# Side-chain replacements in a nanobody designed against ClpS

The target is the ATP-dependent Clp protease adapter protein ClpS from Aphanothecaceae.

Target sequence: MTTEVIEKRSTSSATVRKPAPRYRVLLHNDDFNSMEYVVQTLMQTVAGMTQPQAVDIMMEAHTNGTALVITCALEHAEFYCETLKNHGLTSSIEPDE

Starting nanobody (the binder, numbered sequentially along its chain): QVQLVESGGGLVQAGGSLRLSCAASGITSRILFMGWYRQAPGKERELVAGIIISTGITYYADSVKGRFTISRDNAKNTVYLQMNSLKPEDTAVYYCAAALSWRRGPDYWGQGTQVTVSS

Predicted complex (target, then binder):
Amino acid sequence: MTTEVIEKRSTSSATVRKPAPRYRVLLHNDDFNSMEYVVQTLMQTVAGMTQPQAVDIMMEAHTNGTALVITCALEHAEFYCETLKNHGLTSSIEPDE
Amino acid sequence: QVQLVESGGGLVQAGGSLRLSCAASGITSRILFMGWYRQAPGKERELVAGIIISTGITYYADSVKGRFTISRDNAKNTVYLQMNSLKPEDTAVYYCAAALSWRRGPDYWGQGTQVTVSS
């Protein structure tokens, strides 16, 4: 019984351009949203985020004030940041350098 | 308004087990989160495990996953930390903590209980 992961590769000219700039989406804690609400909101906002991942992010913000949610292209980072804000959370973005 | 009393610490050989208890008293209805932090000499206090009271959702630091288990009793005023497969690196003062909000850090702390793991 053998399971193999077959990785498909693109052979395009990948060195023609710089990689697109990446942005970090940050979540900042507050004293009025419940921890349960933060976990649920993260899972609803970020496609594919599991409950353990959301709990880790929520607890990092509780412990340190700020947590990294995801790193992505600017347009997606802006969307995530605005969506989190629309749900009453505090979010910002910054370049991933 | 909340008092936290830890118990269950002590000296144990590597590979052994201990069970910590934390009883909360006072006005406990607003507690959102209870957890265990630890502090080894010369190091910063770190969150080890926690539980969101309303849902029972748990958190574990990577260093203790699979070895430690947090739970609460039926009264929901006491949390336990079952610590298995203990290592000398787990030696620390363990603090029970309670948070009333998601703001940075817990609002209430116990006095701490020493856990010493000898090799």

All structures and effects on binding described here are computational predictions that have not been tested by experiment.

## Threonine 55 to glutamate, arginine 103 to tyrosine and arginine 104 to serine

This variant ranks far worse than its parent, the starting nanobody. In the parent, CDR2 residue Thr55 lies against target Glu36, while in CDR3, Arg103 rests on target Asp31 and Arg104 hydrogen-bonds to the backbone of target Thr63. The variant cannot be placed reliably on ClpS. Charge repulsion between the new glutamate and Glu36 may contribute, as may the loss of a positive charge beside Asp31.

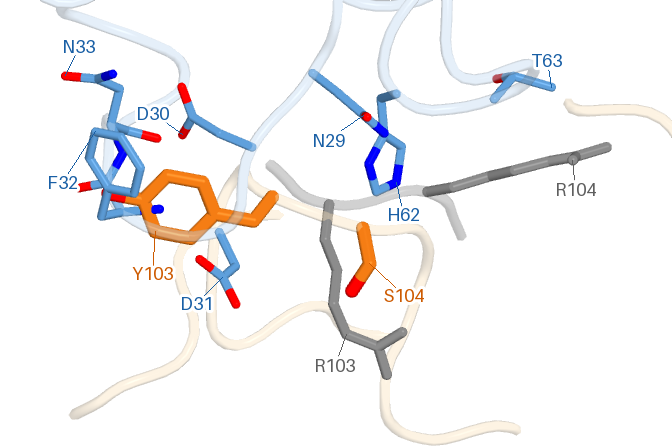
Arginine 103 to tyrosine and arginine 104 to serine, overlaid on the parent's pose near target Asp31 and Thr63, with old side chains gray, new ones orange and target residues blue. These views use one predicted model apiece and draw its polar contacts as dashes; the discussion ignores those that don't recur across predictions.

## Serine 54 to glycine and glycine 105 to isoleucine

Together these replacements rank far worse, and the binding mode becomes uncertain. The first removes the CDR2 hydroxyl that hydrogen-bonds to target Glu36. The second adds a branched side chain where CDR3 makes a backbone-to-backbone hydrogen bond with target His62, an approach that may depend on glycine's small size.

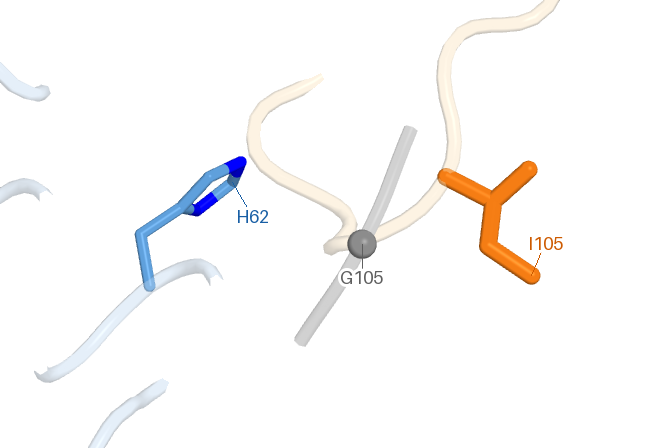
Glycine 105 to isoleucine beside target His62.

## Alanine 99 to threonine, serine 101 to asparagine and proline 106 to histidine

The variant with these CDR3 replacements also ranks far worse. Binder Ala99 and Pro106 only graze target His62, and Ser101 sits against target Asp31. Larger residues might crowd or reshape the loop, but no dependable pose emerges to show this. The starting nanobody remains the parent.

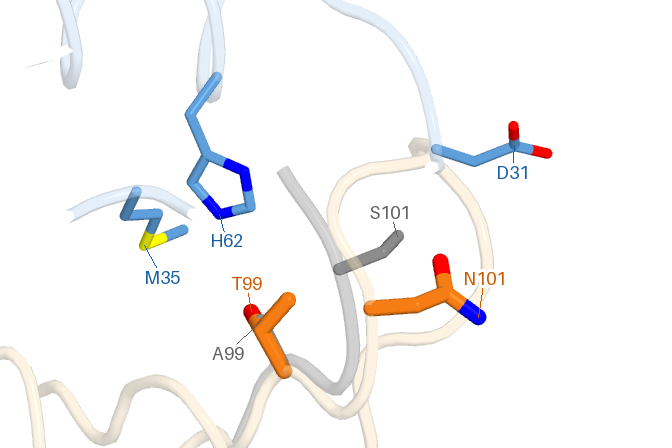
Alanine 99 to threonine and serine 101 to asparagine, overlaid on the parent's pose near target Asp31, Met35 and His62.

## Leucine 32 to methionine and phenylalanine 33 to leucine

This CDR1 pair ranks better and is carried forward. Binder Leu32 hardly reaches target Ser34, whereas methionine settles against both Ser34 and Met35. Leu33 keeps the phenylalanine's contacts with target Met35 and Met59, so this nonpolar patch does not appear to need an aromatic ring. Binder Ile52 loses contact with target Met58. The flexible methionine's added packing could explain the gain, although neither replacement is tested alone.

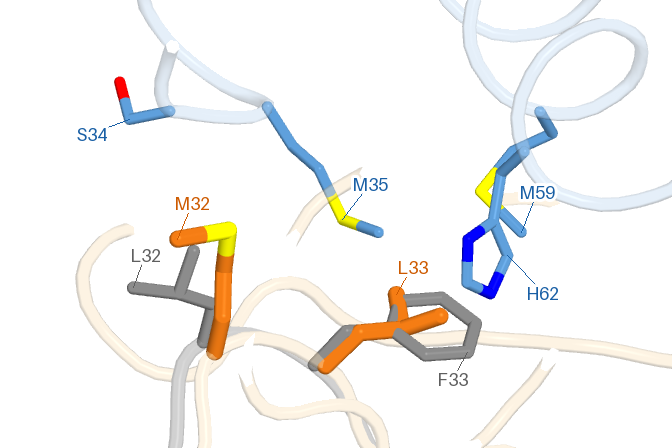
Leucine 32 to methionine and phenylalanine 33 to leucine near target Ser34, Met35 and Met59.

## Methionine 32 to glutamine and tryptophan 102 to phenylalanine

The resulting variant ranks better and becomes the parent. Binder Gln32 stays against target Ser34 and trades packing on Met35 for a hydrogen bond to its backbone, a plausible benefit of a polar amide. In CDR3, Phe102 occupies the same pocket as the tryptophan, lined by target Leu27 to Asp30, Met35, Val38, Met58, Ala61 and His62. Hydrogen bonds to target Met58 and His62 give way to a backbone bond with Asp30. Elsewhere, binder Ile52 regains target Met58, while Ser101 leaves target Asp31.

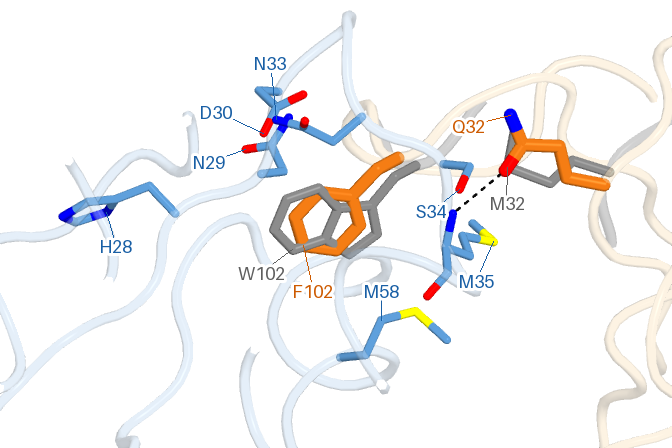
Methionine 32 to glutamine and tryptophan 102 to phenylalanine among target Asp30, Ser34, Met35 and Met58.

## Leucine 33 to tryptophan and isoleucine 52 to tyrosine

With both replacements, the nanobody ranks far worse and has no well-defined position on the target. The parent's Leu33 covers target Met35 and Met59, and its CDR2 residue Ile52 meets target Met58. Introducing bulky rings at both positions probably overfills the space over these methionines.

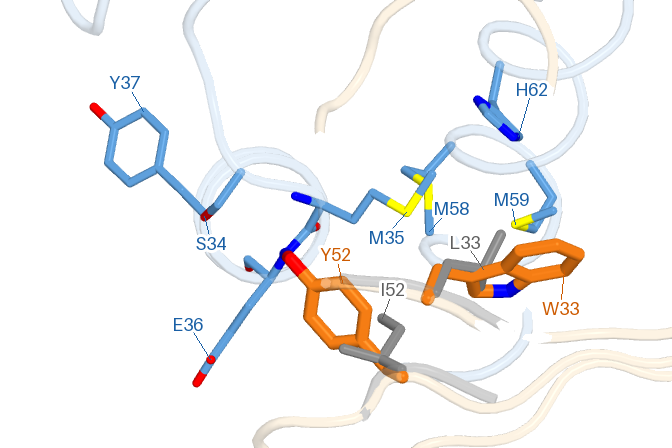
Leucine 33 to tryptophan and isoleucine 52 to tyrosine near target Met35, Met58 and Met59.

## Alanine 99 to serine, phenylalanine 102 to tryptophan and arginine 104 to aspartate

This CDR3 combination ranks better, and all three replacements pass into the new parent. Binder Ser99 turns a glancing contact with target His62 into a hydrogen bond. The restored Trp102 recovers its bonds to target His62 and the Met58 backbone, the latter presumably through the indole NH that phenylalanine lacks. Asp104 hydrogen-bonds to target Asn29, whereas the arginine lay against Asn64 and Gly65.

Binder Ser101 also returns to target Asp31, and Arg103 gains packing on target Asn29 and Asp30 while losing its backbone bond to His62. Better-matched polar groups may underlie the improvement, but the individual contributions are unresolved.

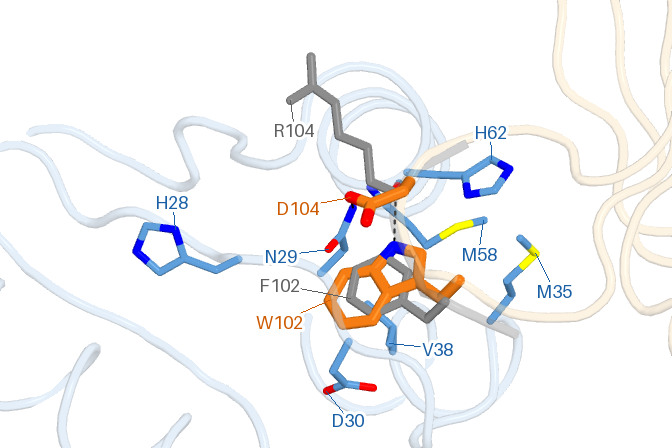
Phenylalanine 102 to tryptophan and arginine 104 to aspartate near target Asn29, Met58 and His62.

## Serine 99 to aspartate and serine 101 to phenylalanine

Replacing both CDR3 serines gives a variant that ranks worse. Binder Asp99 still hydrogen-bonds to target His62 and adds packing there and on Met35, but Phe101 only brushes Asp31, where serine was in steady contact. Framework Leu47 and CDR2 Ile52 lose their contacts with target Met59 and Met58, respectively. A charge beside nonpolar Met35 and a poorly seated ring are both possible costs.

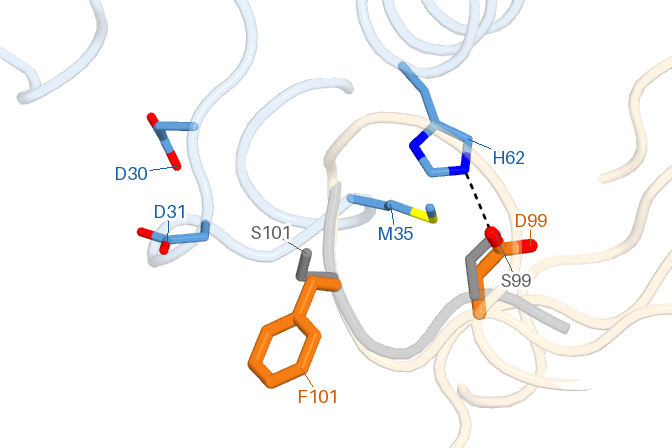
Serine 99 to aspartate and serine 101 to phenylalanine near target Asp31, Met35 and His62.

## Isoleucine 57 to valine and glycine 105 to serine

Relative to the parent, this pair ranks worse. In CDR2, Val57 preserves the contact with target Gln51. Binder Ser105, however, lacks the glycine's backbone hydrogen bond to target His62, although Arg103 regains a bond to that histidine. The contacts suggest that even a small side chain at 105 disturbs the loop, though an effect of the valine cannot be excluded.

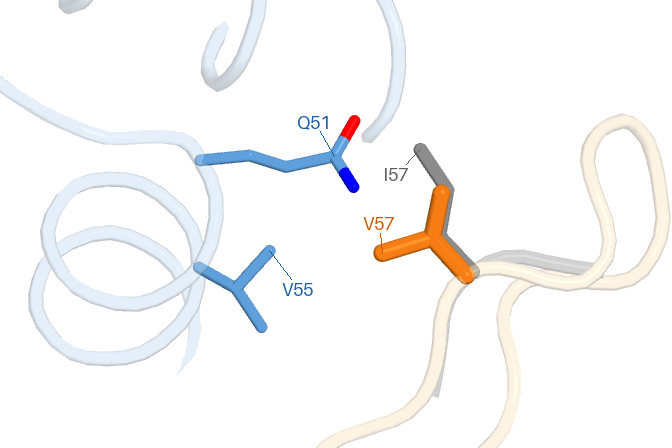
Isoleucine 57 to valine beside target Gln51 and Val55.

## Threonine 55 to isoleucine, serine 101 to arginine and proline 106 to arginine

These replacements rank far worse. Binder Ile55 and Arg101 keep their predecessors' contacts with target Glu36 and Asp31, respectively, and Arg106 forms a salt bridge to Asp31. Meanwhile, binder Gly105 loses its backbone bond to target His62. Removing the proline may alter the loop's shape in a way that the new charge pairing cannot offset.

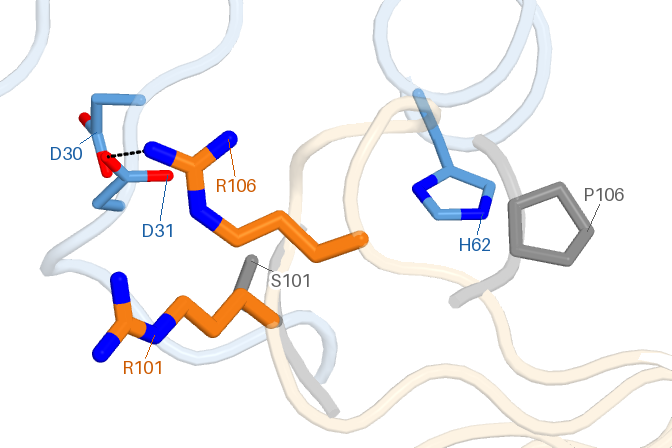
Serine 101 to arginine and proline 106 to arginine near target Asp30, Asp31 and His62.

## Isoleucine 52 to valine and tyrosine 59 to asparagine

Shortening these CDR2 side chains yields a variant that ranks far worse. Binder Ile52 packs against target Met35 and Met58, but valine makes only marginal contact with Met58. Asn59 still touches target Val55 and Met59 and hydrogen-bonds to Asp56, yet it lacks the tyrosine's broad ring. Reduced nonpolar coverage of this helical surface likely outweighs the new bond.

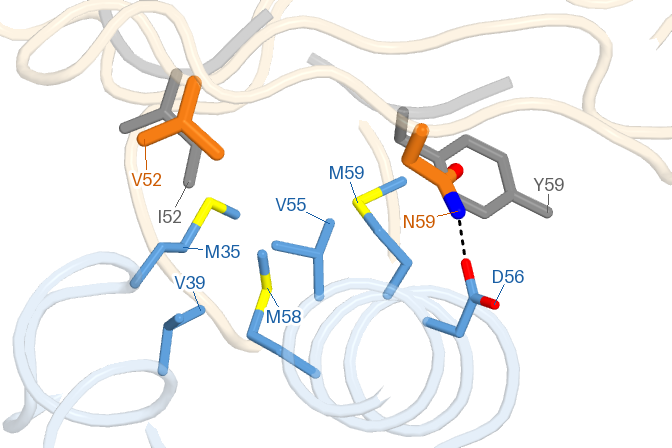
Isoleucine 52 to valine and tyrosine 59 to asparagine near target Met35, Val55, Asp56, Met58 and Met59.

## Isoleucine 52 to valine, serine 99 to isoleucine and glycine 105 to methionine

This variant ranks far worse, with no credible model of the complex. Besides shortening binder residue 52 again, it puts large nonpolar side chains at CDR3 positions that hydrogen-bond to target His62. Isoleucine cannot supply the serine's hydroxyl, and methionine may obstruct the backbone approach that glycine allows.

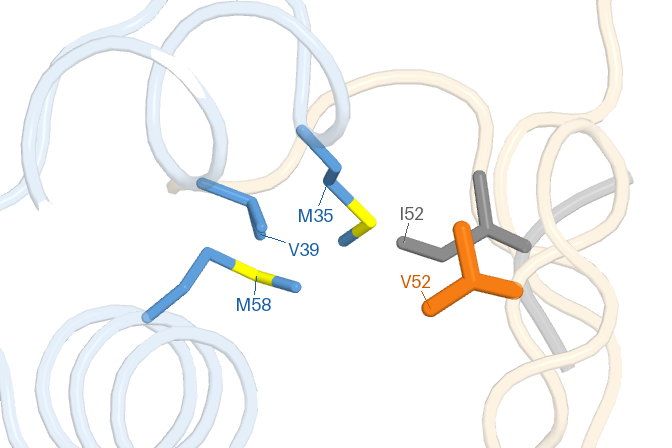
Isoleucine 52 to valine near target Met35, Val39 and Met58.

## Glutamine 32 to aspartate, leucine 33 to phenylalanine and aspartate 104 to proline

The combination ranks far worse than the parent. In CDR1, Asp32 retains the hydrogen bond to the backbone of target Met35, and Phe33 contacts the same methionines as leucine. Binder Pro104 touches target Asn29 but no longer hydrogen-bonds to it. Binder Trp102 gains bonds to target Asp30 and Asn33, while Ile52, Tyr59 and Ser101 lose target Met58, Asp56 and Asp31, respectively. These shifts suggest a reseated interface but do not identify the replacement responsible.

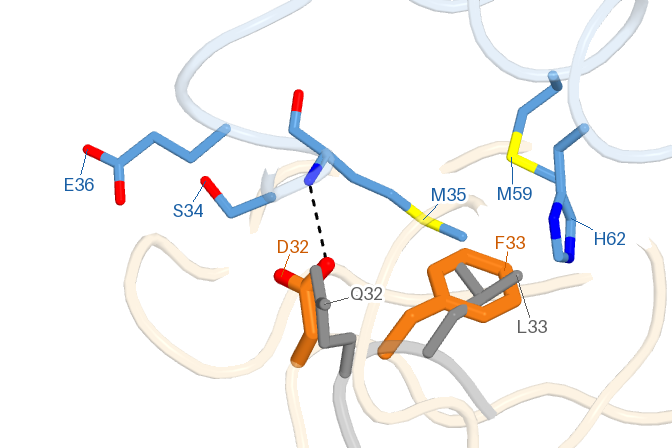
Glutamine 32 to aspartate and leucine 33 to phenylalanine near target Ser34, Met35, Glu36 and Met59.

## Arginine 103 to phenylalanine and glycine 105 to tyrosine

With these aromatic residues in CDR3, the variant ranks far worse and its placement is unresolved. The parent's Arg103 lies along target Asn29 to Asp31 and forms a salt bridge with Asp31, which phenylalanine cannot reproduce. Tyrosine at 105 may also crowd target His62.

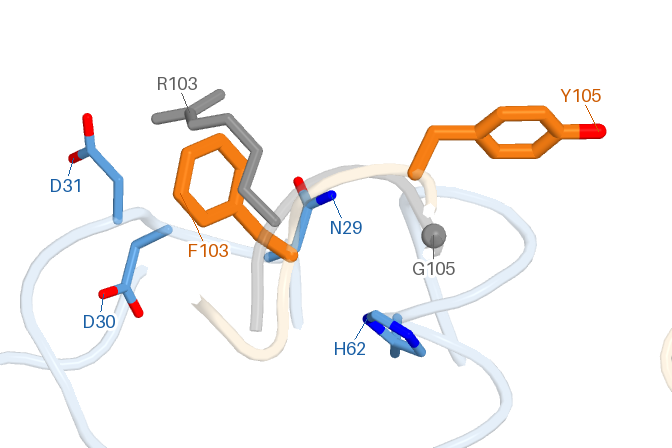
Arginine 103 to phenylalanine and glycine 105 to tyrosine near target Asn29, Asp30, Asp31 and His62.

## Tryptophan 102 to tyrosine and proline 106 to threonine

This CDR3 pair ranks far worse. Binder Tyr102 hydrogen-bonds to the backbone of target His28, but loses the tryptophan's bond to Met58 and its packing on Leu27, His28, Met35 and His62. Thr106 makes no lasting contact, whereas proline skimmed target His62. Because phenylalanine is accommodated at 102, the hydroxyl or the loss of proline is a likelier cause than ring size.

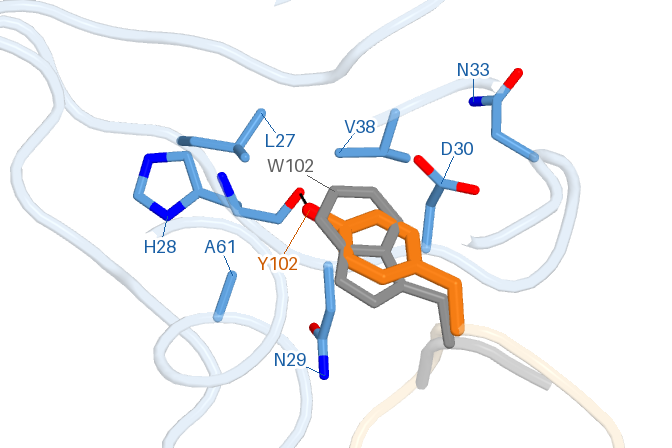
Tryptophan 102 to tyrosine among target Leu27, His28, Asp30, Val38 and Ala61.

## Glutamine 32 to leucine, serine 101 to lysine and glycine 105 to asparagine

The variant ranks far worse and gives no trustworthy pose. Binder Leu32 lacks the amide that presumably bonds to the backbone of target Met35, and Lys101 and Asn105 add bulk beside target Asp31 and His62. Leucine is compatible with the starting complex, so the CDR3 replacements seem likelier to explain the uncertain placement.

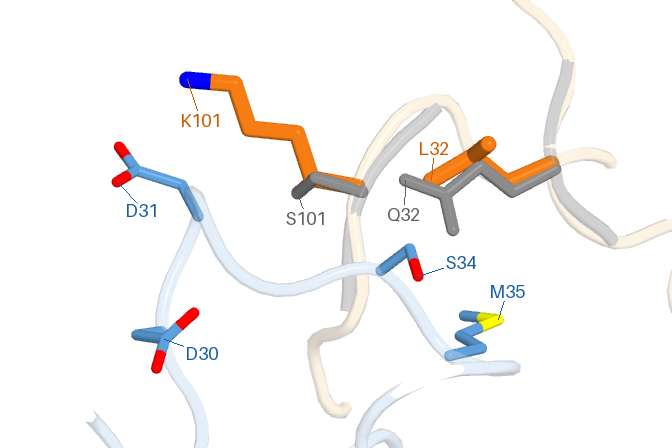
Glutamine 32 to leucine and serine 101 to lysine, overlaid on the parent's pose near target Asp31, Ser34 and Met35.

## The resulting nanobody and the preferences of ClpS

The best design differs from the start by leucine 32 to glutamine, phenylalanine 33 to leucine, alanine 99 to serine and arginine 104 to aspartate. It ranks far better than the starting nanobody, and its interface is predicted with confidence.

Final sequence: QVQLVESGGGLVQAGGSLRLSCAASGITSRIQLMGWYRQAPGKERELVAGIIISTGITYYADSVKGRFTISRDNAKNTVYLQMNSLKPEDTAVYYCAASLSWRDGPDYWGQGTQVTVSS

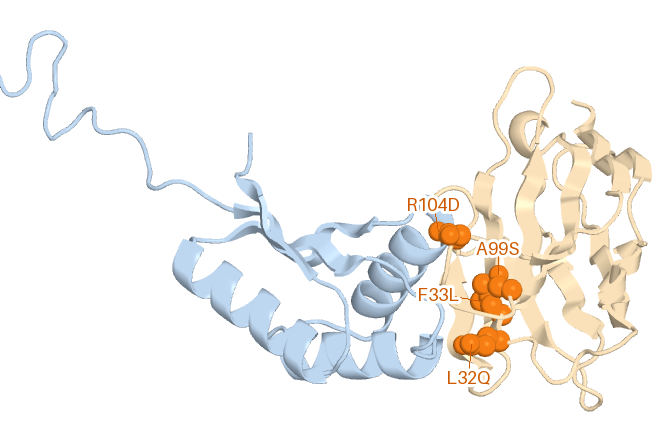
The final complex, with the target pale blue, the binder pale orange and side chains that differ from the start shown as orange spheres.

The predictions favor an aromatic anchor at binder position 102, filling the pocket between target Leu27 to Asp30, Met35, Val38 and Met58 to His62. Tryptophan both packs and hydrogen-bonds there, and phenylalanine also fits. Nearby, binder Leu33, Leu47, Ile52 and Tyr59 supply nonpolar cover for the target's methionines and Val55.

Around this core, the favored polar partners are binder Gln32 for the target's Met35 backbone, Ser99 for His62, Arg103 for Asp31 and Asp104 for Asn29. Binder Ser101, Gly105 and Pro106 appear best retained, since every variant altering any of them ranks worse, with glycine allowing a backbone bond to target His62.

The models argue against added bulk at 101 and 105, aromatic residues at 103, paired large rings at 33 and 52, and shorter side chains at 52 and 59. An extra hydrogen bond or salt bridge does not ensure stronger predicted binding when other contacts are lost. Because every variant combines replacements, these preferences for individual positions remain inferences.